Nanobody variants against ribonuclease VapC

The target was the bacterial ribonuclease VapC.

Target sequence: MYMLDTNTCIYVLKNRSEKLRKKFKAIRSLCISSVTYGELCFGIENGDPRLKEERYAQLDRFTQRLLIDPWDEEAARQYGLIRAFLKREGKIIGNNDLLIAAHARSLDAVLVTNNTKEFSRVPDLTLEDWTEN

Starting nanobody, numbered sequentially along the chain: EVQLVESGGGLVQPGGSLRLSCAASGFTFEFRGMGWFRQAPGQEREFVAAISASGKSADYSDSAEGRFTISRDNAKNTVYLQMNSLKPEDTGVYFCARLLDWRRPELVDVWGQGTQVTVSS

Structure prediction before any mutation:
């Protein structure tokens, strides 16, 4: 199971990469958190109203190839464990990033992100960066 | 202090079974992935099995796949290795390990003391 974070989704929506296309084709189990989906929807609603319908159509095509996984009780249990750990370590991670990290751990998913510095503070969370630099 | 204490090793005949236990203390057990490794005399320590913190996912070496089962009981702070169809090649010291990432079992941050498993006719 691979879970994309919000920034990776934005990267994919803005970039046409043969490398990314091959990864999507090769992966049998790809998801995003409902938290990520909400952030993507916020980005559309907060953007240019003239582009709103076009961007929702683009988002719909994007989400046809993956699962929007609901943030649930198991994710909530992981959230408590991660948040308490980070507090004891004196480390901070963004609120929505913490929700996404908890969700990925609850599914034993590989989290696909370019924010590896922040997410590496979470033990037992496998990270991959699919962005080109 | 973090401690991992293995037990359940012993002498067994080929084709037999053995269940190893690893009692964990000094950390939030359910937060961490765990693994089993083994070392035969004169050889490097090798990966046997790993389990995610949740217990939902596991990975095995080629030699363990289909014969061994890793499991955990988070209420008892214990990880297990059920070893079936044992072979002389399985002889060695078996170590419990706490992992930084259960998908990258080479990243061990705490080792147990080990328990001897001997498979001989």

All structures and binding outcomes were computed, not measured.

Trial 1 made E30S in the binder's CDR1 and gave a large predicted loss against the starting design. Glu30 had formed a salt bridge with target Arg77 and rested against target Leu81. The serine variant could not be placed reliably, perhaps because a short, neutral side chain offers neither the charge nor the reach of glutamate.

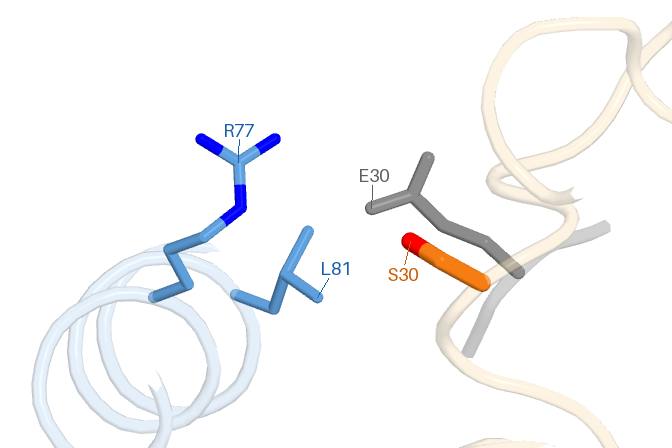
E30S beside target Arg77 and Leu81, with the old side chain gray, the new one orange and target residues blue. The close-ups each come from a single predicted structure, whose polar contacts are dashed; some don't hold up in repeat predictions, and the text doesn't count them.

Trial 2 introduced D101Y in CDR3, and the modelled interaction became much weaker. Although binder Asp101 lay near the like charge of target Asp124, it had also touched and hydrogen-bonded to target Thr126. Tyrosine left the binding geometry uncertain. Its bulk may have cost more than removing the repulsion could repay.

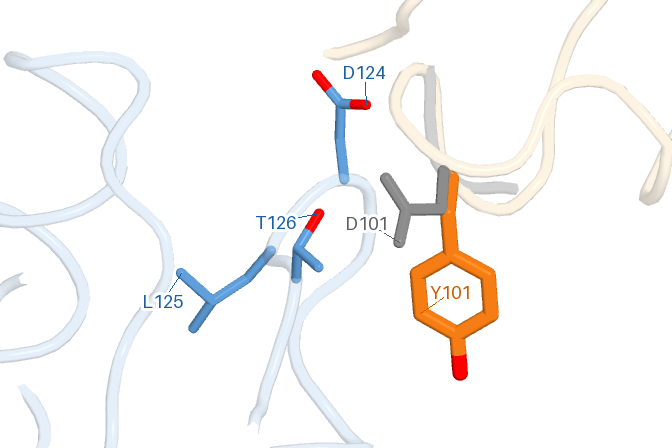
D101Y laid onto the earlier design's pose, with target Asp124, Leu125 and Thr126.

Trial 3, S54T in CDR2, produced a predicted gain. Serine and threonine both hydrogen-bonded to target Asp108, so the contacts did not explain the difference. Threonine keeps the hydroxyl and adds a methyl group, which might have steadied the loop. This variant replaced the start as the best design so far.

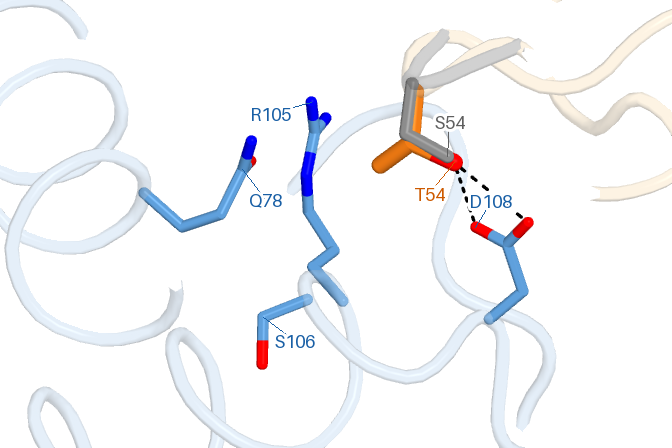
S54T with target Gln78, Arg105, Ser106 and Asp108.

Trial 4 added G33Y in CDR1 to the S54T design, and the variant was predicted to bind far more weakly. Binder Gly33 had only grazed target Asp124, and no dependable complex emerged with tyrosine. A large ring probably did not fit where there had been no side chain.

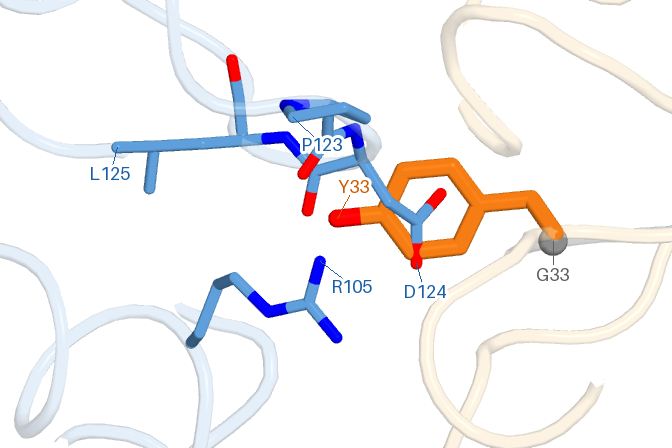
G33Y overlaid on the earlier design's pose, with target Arg105, Pro123, Asp124 and Leu125.

In trial 5, the CDR1 mutation F31D brought a large predicted loss. Binder Phe31 had nestled against target Leu81, Ile82, Phe85, Arg105 and Pro123, with its backbone hydrogen-bonded to Arg105. The aspartate variant had no well-defined placement. This patch is mostly hydrophobic, and burying a small, charged group there was likely costly.

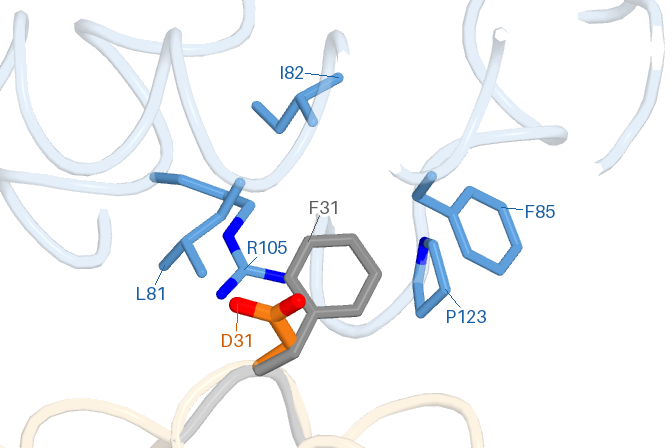
F31D superposed on the earlier design's pose, with target Leu81, Ile82, Phe85, Arg105 and Pro123.

Trial 6 tested S52G in CDR2, which greatly weakened the modelled interaction. Binder Ser52 had hydrogen-bonded to target Asp108, whereas the variant's contacts could not be assigned with confidence. Glycine removes the hydroxyl and loosens the backbone, and either effect could have mattered.

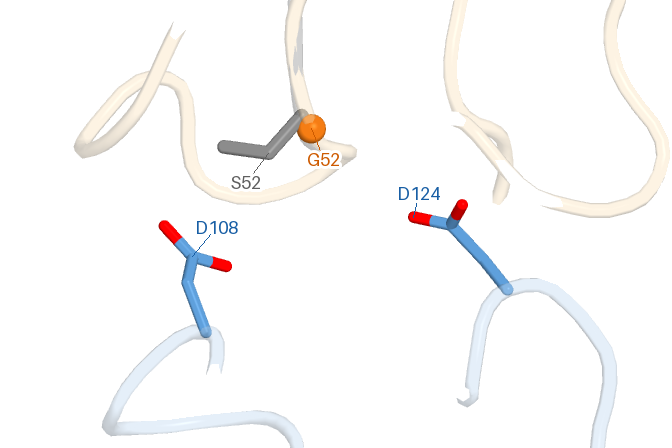
S52G with target Asp108 and Asp124.

Trial 7 placed R103I in CDR3, and predicted binding fell sharply. Binder Arg103 had hydrogen-bonded to the backbone of target Asp108 while lying against target Val110 and Thr126. The isoleucine variant settled into no reliable orientation, plausibly because its shorter, branched side chain cannot donate that bond.

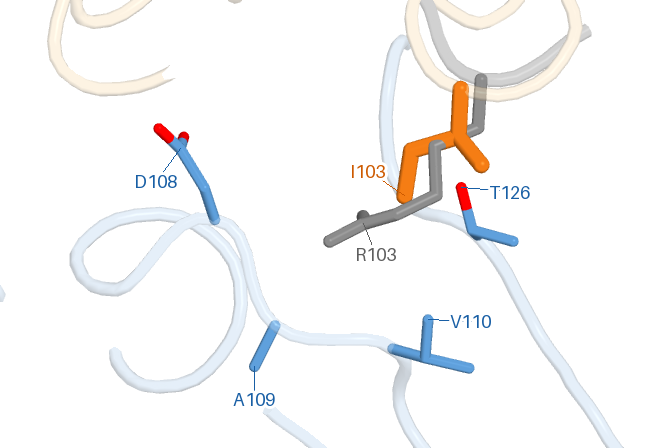
R103I with target Asp108, Ala109, Val110 and Thr126.

Trial 8, S57R in CDR2, gave a predicted loss. Binder Ser57 had sat against target Asp108 and hydrogen-bonded to it through both backbone and side chain. Arginine stayed in contact but made neither bond, suggesting that a well-placed hydroxyl suited this carboxylate better than a long, positive side chain. The best design so far still carried only S54T.

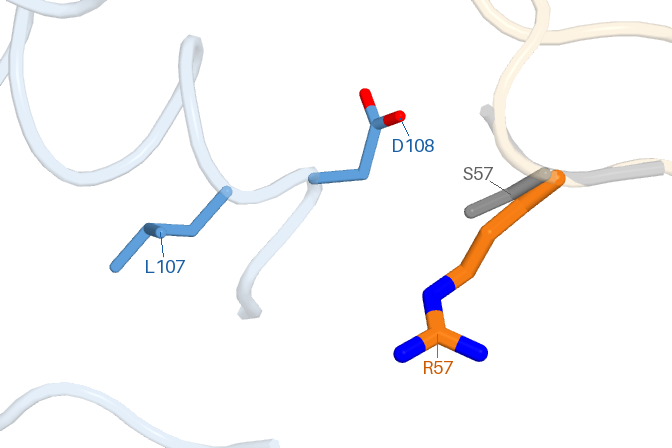
S57R with target Leu107 and Asp108.

Trial 9 made L100N in CDR3, and the modelled interaction became much stronger. Leucine and asparagine formed the same backbone-to-backbone hydrogen bond with target Asp124, so the contacts left the gain unexplained. A polar side chain may have better suited the loop's shape or its exposure to solvent. L100N was carried forward with S54T.

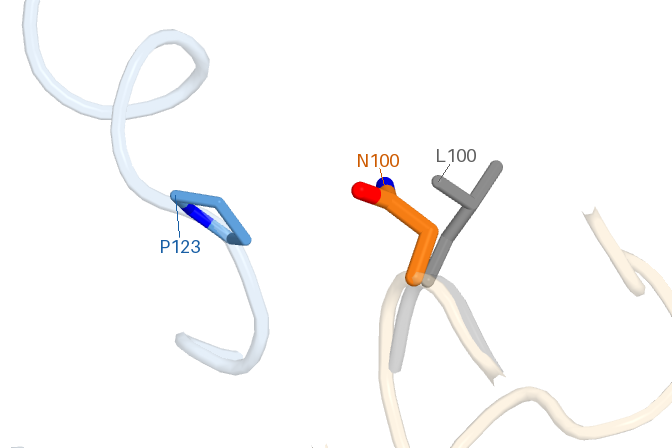
L100N with target Pro123.

In trial 10, the CDR1 mutation F31M gave a variant predicted to bind more tightly. Methionine kept the contacts with target Leu81, Ile82, Phe85, Arg105 and Pro123, along with the backbone hydrogen bond to Arg105. Elsewhere, binder Thr28 gained a hydrogen bond to target Arg88, the backbone of binder Glu30 gained one to target Arg105, and binder Ala53 came to rest against target Asp124. A flexible hydrophobic chain may have filled the patch while letting the surrounding loops settle closer. F31M joined S54T and L100N in the best design so far.

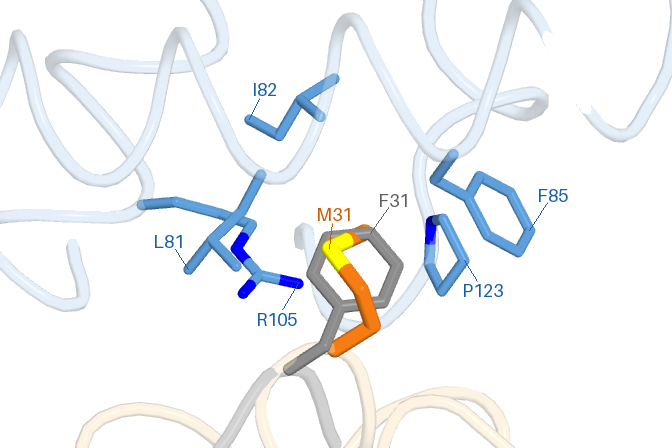
F31M with target Leu81, Ile82, Phe85, Arg105 and Pro123.

Trial 11 added A53Q in CDR2 to that design and resulted in a predicted loss. Like alanine, glutamine touched target Asp124 and bonded to it through the binder backbone. It also leaned on target Arg105 and hydrogen-bonded to target Gln78 and to both the side chain and backbone of Arg105. However, binder Trp102 lost its packing against Asp124. The new bonds may not have made up for that disturbance and the cost of burying a polar group.

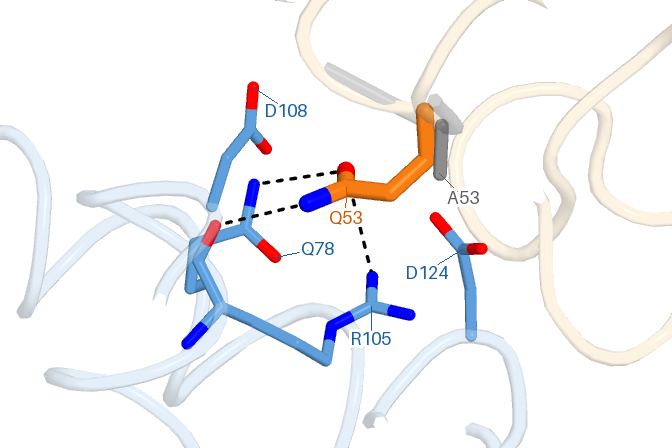
A53Q with target Gln78, Arg105, Asp108 and Asp124.

With K56L in CDR2, trial 12 weakened the modelled interaction. Binder Lys56 had made a salt bridge with target Glu74 and a hydrogen bond to the backbone of target Ser106. Leucine merely brushed target Ser106 and Asp108, so this polar site appeared to favor lysine's charged tip.

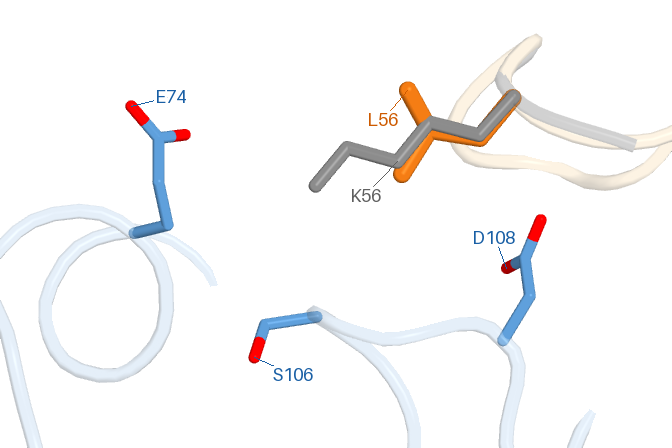
K56L with target Glu74, Ser106 and Asp108.

Trial 13 introduced T54Y in CDR2, and the variant was predicted to bind more weakly. In the best design so far, binder Thr54 both touched and hydrogen-bonded to target Asp108. Tyrosine instead bonded to target Glu74 and lay against target Gln78 and Ser106. Its ring apparently carried the hydroxyl beyond Asp108, a poor exchange despite the new contacts.

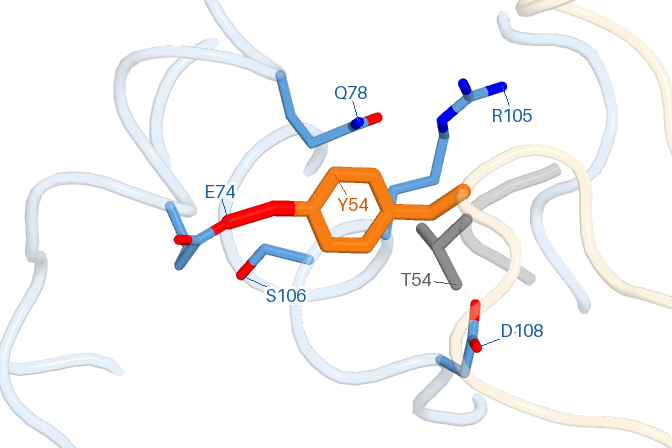
T54Y with target Glu74, Gln78, Arg105, Ser106 and Asp108.

Trial 14, R103V in CDR3, caused a large predicted loss. By this stage binder Arg103 hydrogen-bonded to target Thr126 as well as to the backbone of target Asp108, and still lay along target Val110 and Thr126. Valine retained only the packing against Thr126. Like isoleucine, it seemed too short and nonpolar to span the site.

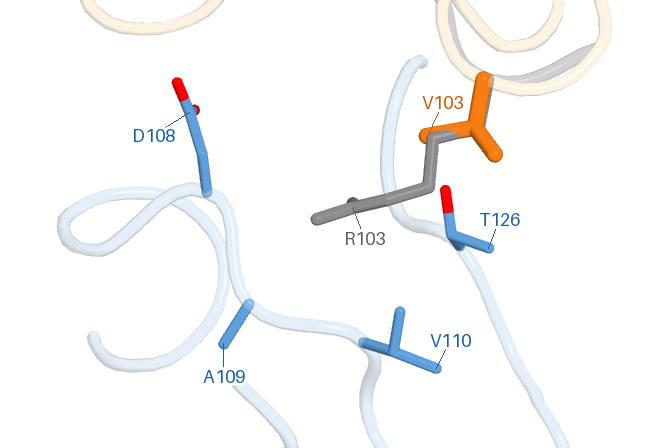
R103V with target Asp108, Ala109, Val110 and Thr126.

Trial 15 made R103H at the same position, and the modelled interaction got weaker. Histidine preserved the packing and hydrogen bond with target Thr126 but lost the contacts with target Asp108 and Val110. Keeping a polar interaction may explain why the loss was milder than with valine or isoleucine.

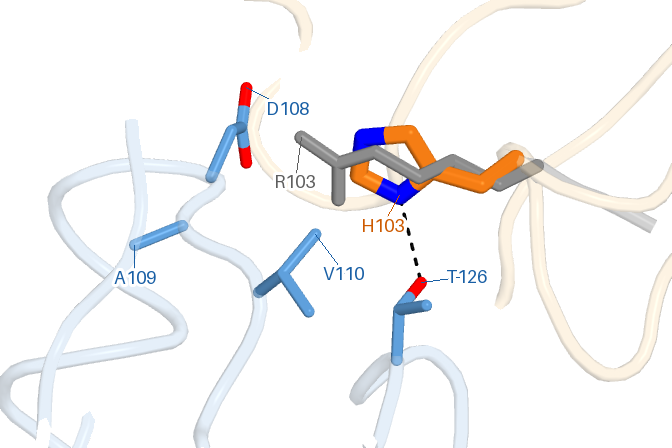
R103H with target Asp108, Ala109, Val110 and Thr126.

Trial 16 repeated S57R in CDR2, now with L100N and F31M present, and the outcome was again a predicted loss. Arginine touched target Asp108 without forming the hydrogen bonds that serine had made. The preference for serine thus held in both backgrounds.

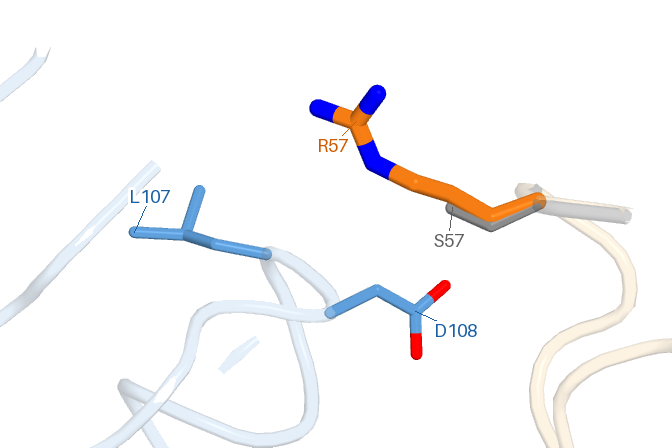
S57R with target Leu107 and Asp108.

The best design overall came from trial 10 and carried F31M, S54T and L100N. It was predicted to bind far more tightly than the start, and its interface was modelled with confidence.

Final sequence: EVQLVESGGGLVQPGGSLRLSCAASGFTFEMRGMGWFRQAPGQEREFVAAISATGKSADYSDSAEGRFTISRDNAKNTVYLQMNSLKPEDTGVYFCARLNDWRRPELVDVWGQGTQVTVSS

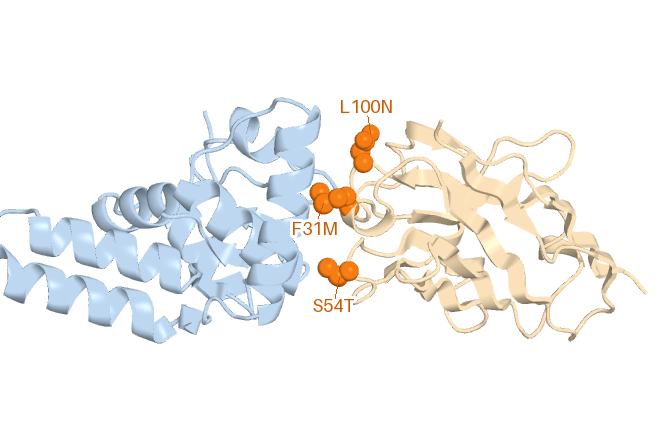
The whole final complex, with the target pale blue, the binder pale orange and side chains that differ from the start as orange spheres.

Against VapC, the predictions favored a hydrophobic side chain at binder position 31 for the patch around target Leu81, Ile82 and Phe85, with methionine ahead of phenylalanine and aspartate strongly disfavored. Next to it, binder Glu30 was preferred to serine, although the final model showed it touching target Leu81 and bonding through its backbone to target Arg105, without the initial salt bridge. In CDR2, the models favored the small hydroxyl residues Ser52, Thr54 and Ser57 around target Asp108, and the positive charge of Lys56 facing target Glu74.

In CDR3, the predictions favored asparagine over leucine at position 100, Asp101 beside target Thr126, and the long hydrogen-bond donor Arg103 reaching the backbone of target Asp108. They argued against extra bulk at binder positions 33, 53, 57 and 101, an aromatic ring at 54, glycine at 52, and nonpolar replacements at 56 or 103. Preserving the existing hydrogen bonds and close fit generally fared better in the models than reaching new partners with a much larger side chain.